# Nanobody mutations against a bifunctional adenosylcobalamin biosynthesis protein

The starting design was a nanobody (VHH) modelled against a bifunctional adenosylcobalamin biosynthesis protein from Gammaproteobacteria. All structures and binding effects described here were computed, and none was measured.

Target sequence: MIELILGGARSGKSRLAERLAVESGLAVTYIATSQPLDGEMSERIAHHRARRPASWRLIEEPLALASILREHARADRCLLVDCLTLWLTNLLMLDDASRLVEERDALLECLHELPGRVLMVSNETGLGVVPLGELTRRYVDETGLLHQALAERCQRVIFTVAGLPMTLKGVAL

Starting nanobody: QVQLVETGGGLVQPGGSLRLSCTASGFTDDHPLMTWYRQAPGKQRELVAVIQIYSGFTNYTDSVRGRFTISRDNTKNMVYLQMNSLKPEDTAVYYCNVILNDSWGQGTQVTVSS

Predicted starting complex, target first:
């Protein structure tokens, strides 16, 4: 089952995804789209890791998400991607504008063939926001278009707010 | 709410260097891109540099590429703009910001003149 979990900052989206991964009873691989950095950011990432069960495998992949999903998805596995928004911003920063399109299309094309369970976490960025400037507009447009395309392909879509889930598509929690 | 304070501006001769600093507070996971903009008199605010604060990826407008360097110190919640080989065309008020934030600080004036 391929699932998308959306919400704003501190909405509980990552906590919900982690709970669903535990409740699956499957071996979990956590796919981090951020890279550990020096200082305070490294400490924040370590704090997130300390909350996860120690048995979970960790993969750090900031760019080639579809390749990692194809390589590691199995019928007896749960993959938890955290998060698609950071993944997109990594791609937006590349000088090669074609890489974003390539990786996005590869992700969208691979989802139907993935065995097992895949949980993808992403930030809702376009709700009630009027972007100013080209960079902000690209960010909002690219995240919004990705989320729409994923919602078409995922079997369940959940929106989180204030720690409460709302099922937008698929089987209710 | 994100709060941003720019410092480090000043008067410098052509070919000189300055280092601008930006302190940020109220920062959240929804703000992964930190930016420097500039606004010359009578012109619109333009993007200068951007950094993805989690991955460290950077990008620049063509007119400053190779002369300016954006960097961050996550231990201090600071972002820097190192400006080398300054030209009179770089004269502007410089602003830092984060993606999706529509509030601006006062900025810091950079003046490049002989």
């Amino acid at each position: 089952m391929i699932e998308l979990i959306l919400g704003g900052a501190r909405s509980g989206k990552s906590r919900l995804a982690e709970r669903l991964a535990v409740e699956s009873g499957l071996a979990v691989t956590y796919i981090a789209t951020s890279q550990p950095l020096d200082g305070e950011m490294s400490e924040r990432i370590a704090h997130h890791r300390a909350r996860r069960p120690a048995s979970w495998r960790l993969i750090e992949e900031p760019l080639a998400l579809a390749s990692i999903l194809r390589e590691h998805a199995r019928a007896d596995r749960c993959l938890l991607v955290d998060c698609l928004t950071l993944w997109l911003t990594n791609l937006l920063m590349l000088d090669d504008a074609s890489r974003l399109v390539e990786e996005r299309d590869a992700l969208l094309e691979c989802l139907h063939e993935l065995p097992g369970r895949v949980l993808m976490v992403s930030n809702e960025t376009g709700l009630g926001v009027v972007p100013l400037g080209e960079l902000t507009r690209r960010y909002v447009d690219e995240t919004g278009l990705l989320h729409q395309a994923l919602a078409e392909r995922c079997q369940r879509v959940i929106f989180t707010v204030a720690g409460l889930p709302m099922t937008l598509k698929g089987v209710a929690l | 709410q994100v709060q941003l304070v720019e410092t480090g501006g000043g008067l410098v001769q052509p070919g000189g260097s300055l280092r601008l600093s930006c302190t940020a507070s109220g920062f959240t996971d929804d703000h992964p891109l930190m930016t420097w903009y500039r606004q010359a008199p009578g012109k619109q605010r333009e993007l200068v540099a951007v950094i993805q604060i989690y991955s460290g990826f950077t990008n620049y407008t063509d007119s400053v590429r190779g002369r300016f360097t954006i960097s961050r110190d996550n231990t201090k919640n600071m972002v820097y703009l190192q400006m080398n080989s300054l030209k009179p065309e770089d004269t502007a008020v410089y602003y830092c910001n984060v993606i999706l934030n529509d509030s601006w600080g006062q900025g810091t004036q950079v003046t490049v003149s002989s």

Numbering is sequential along each chain and follows no antibody scheme. The nanobody sat mainly on a helical target surface formed by Leu86, Thr89, Asn90, Met93, Leu135 and Tyr139. It covered this patch with Pro32 and Leu33 of CDR1, Val50, Gln52, Tyr54 and Phe57 of CDR2, and Ile99 and Leu100 of CDR3. Around it, binder Asp30 hydrogen-bonded to target Ala9 and Asn123, and framework Arg65 formed a salt bridge with target Asp95. Each trial was compared with the parent, the best design up to that point.

Trial 1. I51L/Y54H/D102R altered CDR2 and CDR3. Tyr54 had rested against target Met41 and Leu86 and hydrogen-bonded to Arg44, while Ile51 and Asp102 had only grazed target Met93 and Leu132, respectively. Predicted affinity decreased sharply, and the variant could not be placed reliably. Losing the large tyrosine ring and its hydroxyl was a plausible cause, although the three mutations were not separated.

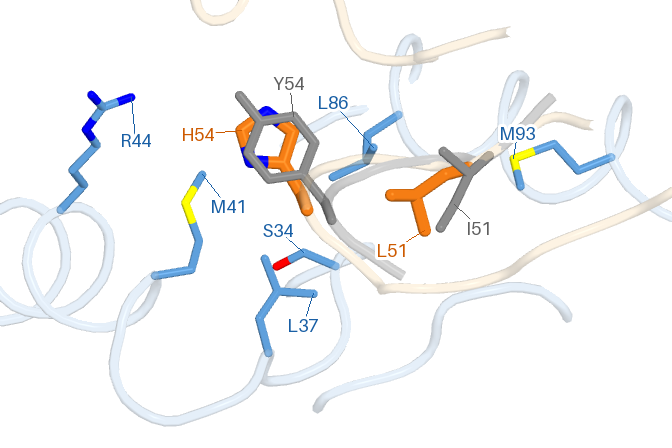
Y54H and I51L near target Met41, Arg44, Leu86 and Met93, with old side chains in gray, new ones in orange and target residues in blue. Only one of the repeated predictions is pictured each time, with dashes for its possible hydrogen bonds; a bond that most other predictions lack is treated as absent in the text.

Trial 2. D30S shortened the CDR1 aspartate that had hydrogen-bonded to target Asn123 and the Ala9 backbone. Predicted affinity was essentially unchanged, and the parent was retained. Ser30 only brushed target Ala9, Asn123 and Tyr139. The aspartate's bonds apparently brought little net benefit, perhaps because they just repaid the cost of stripping water from its charge.

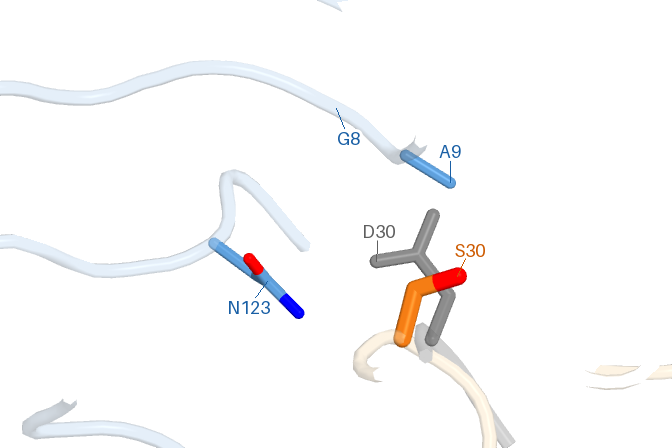
D30S beside target Gly8, Ala9 and Asn123.

Trial 3. M34F/Q52N/F57L combined a CDR1 position lacking steady target contact with two interface positions in CDR2. Gln52 had hydrogen-bonded to target Thr89 and Asn90, and Phe57 had lain against target Leu63, Asn90 and Met93. The variant came out behind in the prediction, with no dependable binding geometry. The smaller CDR2 side chains may have fallen short of the helix, but Phe34 could also have disturbed the nanobody's own packing.

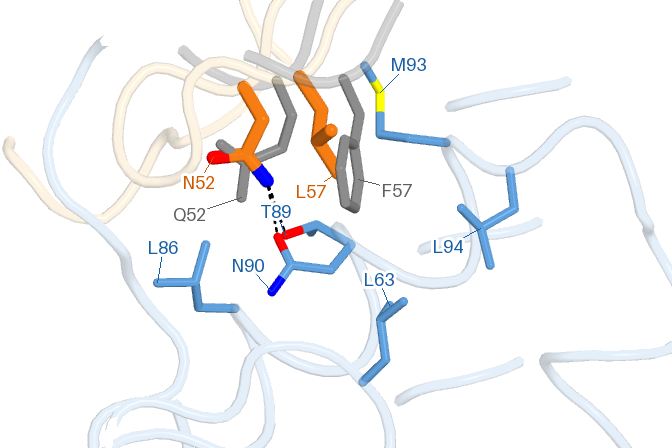
Q52N and F57L near target Leu63, Thr89, Asn90 and Met93.

Trial 4. L100H replaced the CDR3 leucine that had leaned on target Tyr139. The mutation was predicted to weaken binding greatly. The complex was too uncertain to assign new contacts, but a polar imidazole probably matched the tyrosine ring less well than the aliphatic leucine had.

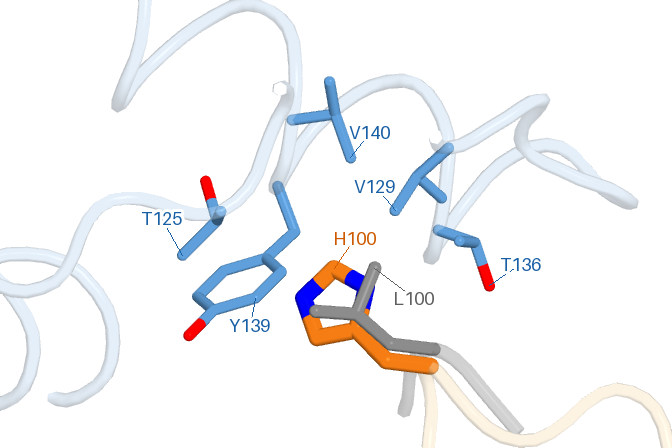
L100H, with the variant overlaid on the parent's pose, near target Thr136, Tyr139 and Val140.

Trial 5. F57D put an aspartate in place of the CDR2 ring that had covered target Leu63, Asn90 and Met93. This design was expected to be a weaker binder, and its position on the target was unresolved. A short, charged side chain would likely forfeit the nonpolar contact and be costly to bury beside leucine and methionine.

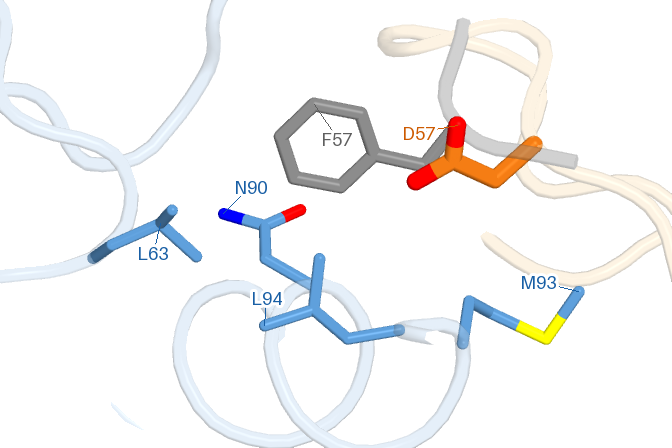
F57D beside target Leu63, Asn90, Met93 and Leu94.

Trial 6. Q52E exchanged an amide for a carboxylate in CDR2, where Gln52 had bonded to target Thr89 and Asn90 and touched Met93. Predicted affinity fell steeply, and no trustworthy pose emerged. Glutamate has nearly the same shape as glutamine, which pointed to the buried charge or the missing hydrogen-bond donor as the cause.

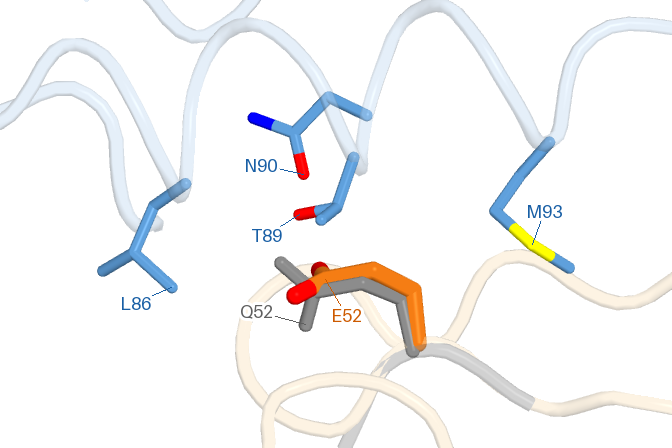
Q52E, superimposed on the parent's pose, with target Leu86, Thr89, Asn90 and Met93.

Trial 7. Q52V gave the same position, the partner of target Thr89 and Asn90, a branched nonpolar side chain. The variant was predicted to bind far more weakly and had no well-defined placement. Together with Q52E, this suggested that the site needed both glutamine's reach and its neutral amide, a reading also consistent with Q52N in trial 3.

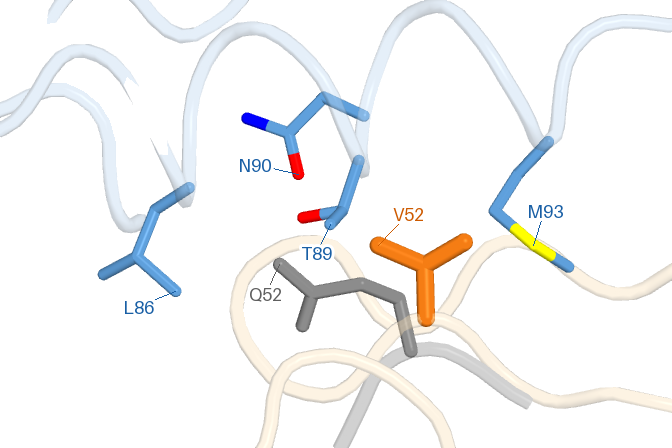
Q52V, laid over the parent's pose, with target Leu86, Thr89, Asn90 and Met93.

Trial 8. D29I changed a CDR1 aspartate that had made only glancing contact with target Asn123. Predicted affinity decreased, and the binding mode became uncertain. The parent's contacts did not explain this, though isoleucine may have altered the loop's preferred shape.

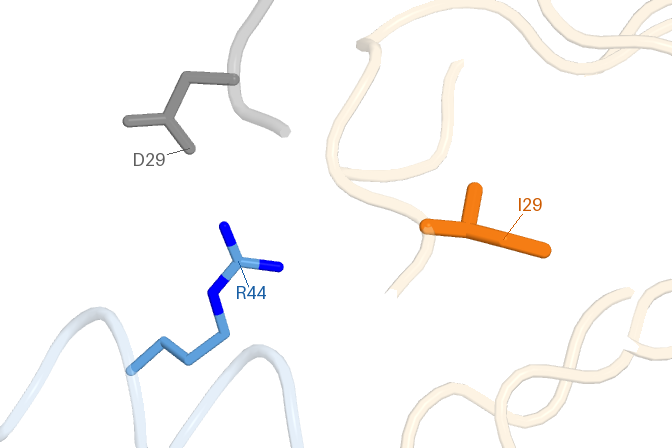
D29I, overlaid on the parent's pose, with target Arg44.

Trial 9. L100I swapped the CDR3 leucine against target Tyr139 for its isomer. The design came out far behind in the prediction and yielded no reliable contacts. Since both histidine and isoleucine had fared badly, the position seemed to depend on leucine's particular shape, with hydrophobicity alone being insufficient.

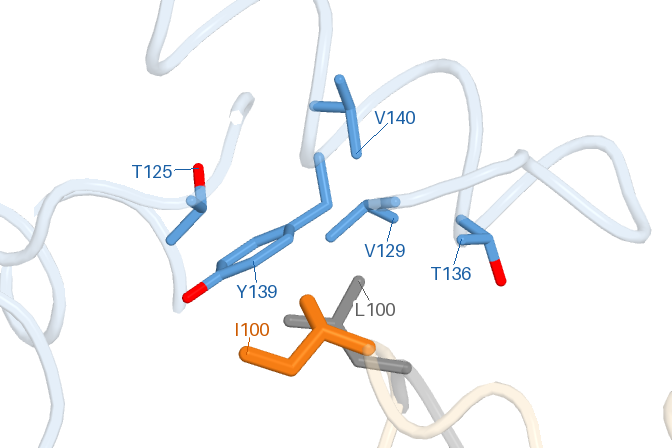
L100I near target Thr136, Tyr139 and Val140.

Trial 10. G56P placed proline at a CDR2 glycine that had lightly touched target Leu37. Predicted affinity increased, and this variant became the parent. Pro56 nestled against target loop residues Gln35 and Leu37. Binder Arg72 gained a salt bridge and Asn74 a hydrogen bond, both to target Glu40, while Gln52 lost its packing against target Thr89. Proline probably helped by adding contact surface and stiffening CDR2 in a suitable conformation.

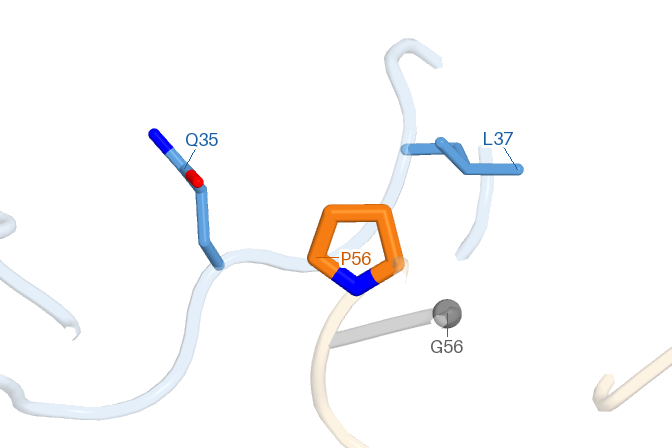
G56P beside target Gln35 and Leu37.

Trial 11. P32L replaced the CDR1 proline that had contacted target Leu86, Thr89 and Tyr139. The mutation was predicted to strengthen binding and was carried forward with G56P. Leu32 lay along target Thr85, Leu86 and Thr89. Binder Asp30 gained a salt bridge to target Lys13 and closer contact with Asn123, while binder Gln52 reached target Leu86 but lost its hydrogen bond to Asn90. The longer side chain may have filled the space against the helix more completely.

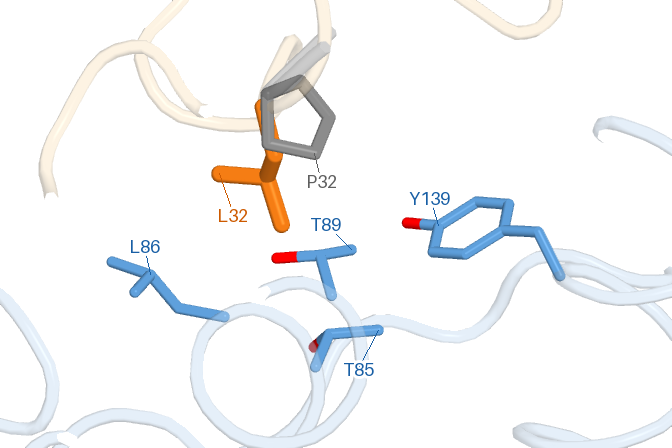
P32L with target Thr85, Leu86, Thr89 and Tyr139.

Trial 12. F27Q/L33Y/Y54T altered CDR1 and CDR2. In the parent, Phe27 had touched target Arg44, and Leu33 had met target Thr89 and Met93. Tyr54 had contacted target Leu86 and hydrogen-bonded to Arg44 and, backbone to backbone, to Gln35. The variant was expected to be a much weaker binder, and no credible arrangement was found. Crowding at position 33 or the loss of either aromatic ring could have been responsible.

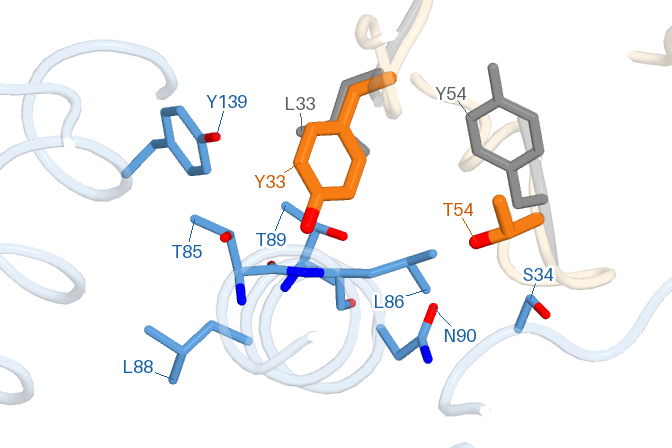
Y54T and L33Y, superimposed on the parent's pose, near target Ser34, Leu86, Thr89 and Tyr139.

Trial 13. D30N/V50T/T58A also spanned CDR1 and CDR2. Asp30 had bonded to target Ala9, Lys13 and Asn123, Val50 had sat against target Met93 and Leu135, and Thr58 had skimmed Met93. The variant was predicted to bind more tightly and became the parent. Asn30 kept the hydrogen bond to Asn123 but lost the bond to the Ala9 backbone, and neighbouring Asp29 took over the Lys13 salt bridge. Thr50 and Ala58 preserved their predecessors' contacts. Binder Leu33 gained contact with Leu135, while contacts from binder Phe27, Asp29 and Ser55 to target Arg44, His48 and Thr33, respectively, disappeared. CDR1 may have settled into a better fit, but no single mutation could be credited.

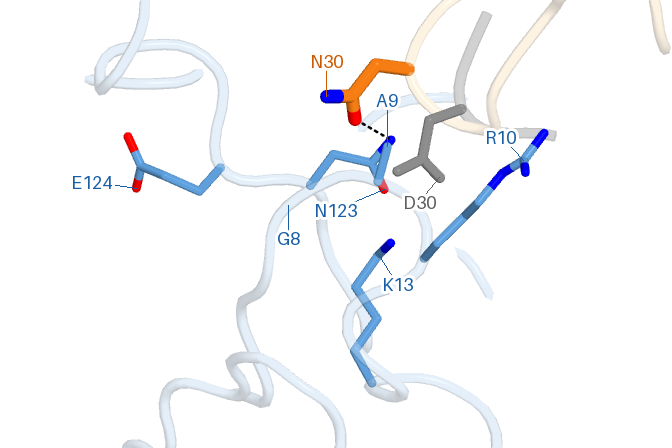
D30N near target Ala9, Lys13 and Asn123.

Trial 14. T35W introduced tryptophan at a CDR1 threonine that had scarcely reached target Leu135. Predicted affinity decreased greatly. Trp35 did press against Leu135, but the nanobody shifted, separating its Asp29 from target Ala9 and Lys13 and its Gln52 from target Leu86. The bulky indole seemed to act as a wedge, gaining local contact at the expense of the wider interface.

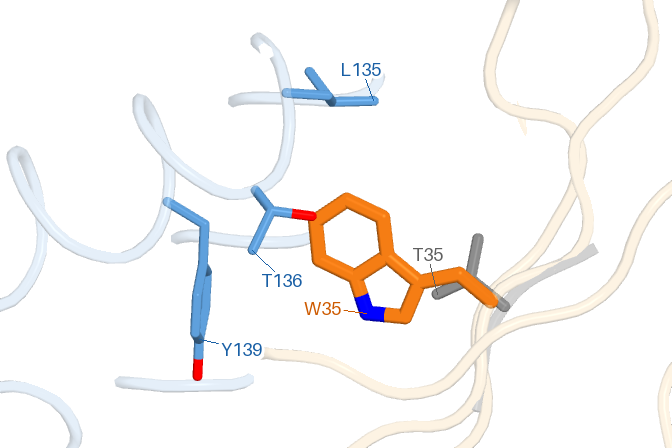
T35W, with the parent laid onto the new pose, near target Leu135, Thr136 and Tyr139.

Trial 15. F57V substituted valine for the CDR2 ring that by then spanned target Pro62, Leu63, Asn90, Met93 and Leu94. The prediction put this design far behind the parent. Val57 reached only target Gln35 and Met93. Binder Asp29 lost its salt bridge, and Gln52 its packing against target Leu86 and Thr89. New polar links from binder Gln52 and Arg72 to target Asn90 and Asp38, respectively, evidently did not compensate. Valine was probably too small to cover this hydrophobic patch.

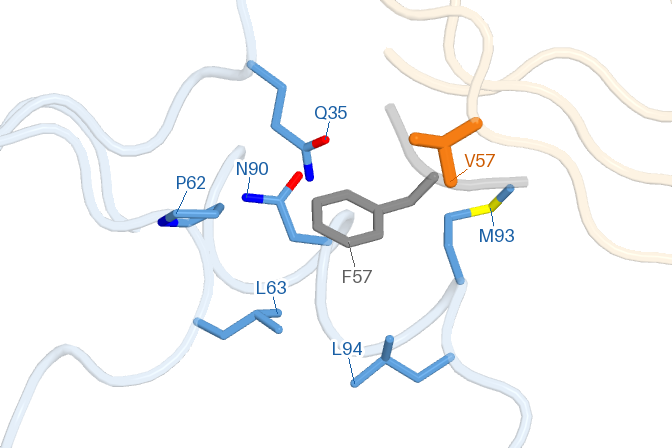
F57V with target Gln35, Pro62, Leu63, Asn90, Met93 and Leu94.

The best design came from trial 13 and carried D30N/P32L/V50T/G56P/T58A. It was predicted to bind far more tightly than the starting nanobody, with a confidently modelled interface.

Final nanobody: QVQLVETGGGLVQPGGSLRLSCTASGFTDNHLLMTWYRQAPGKQRELVATIQIYSPFANYTDSVRGRFTISRDNTKNMVYLQMNSLKPEDTAVYYCNVILNDSWGQGTQVTVSS

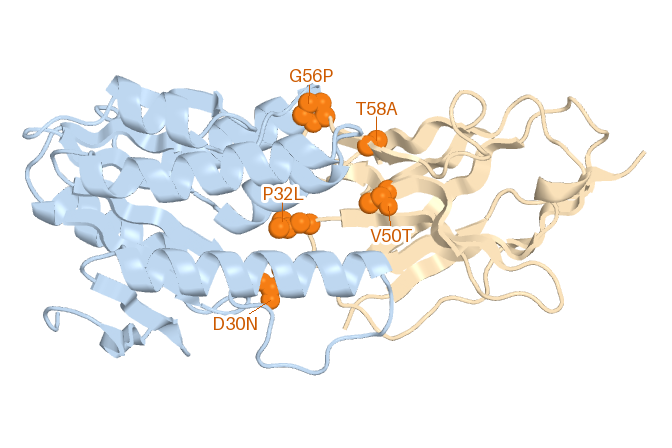
The whole final complex, with the target in pale blue, the binder in pale orange and side chains that differ from the start as orange spheres.

For this target, the predictions favored closely fitted nonpolar side chains over the helical surface: binder Leu32 and Leu33 along target Leu86, Thr89 and Met93, a phenyl ring at binder position 57 over target Leu63 and Leu94, and binder Ile99 and Leu100 against target Tyr139. In CDR2 they also favored a long, neutral amide at 52 to bond with target Thr89, and proline at 56 beside target Gln35. Tyrosine at 54 appeared worth keeping, though it was never changed alone. At the polar edge, they preferred aspartate at binder position 29, which ended up paired with target Lys13, while position 30 accepted small neutral polar residues. They disfavored negative charge or smaller side chains at binder positions 52 and 57, histidine or even isoleucine at 100, and the bulk of tryptophan at 35.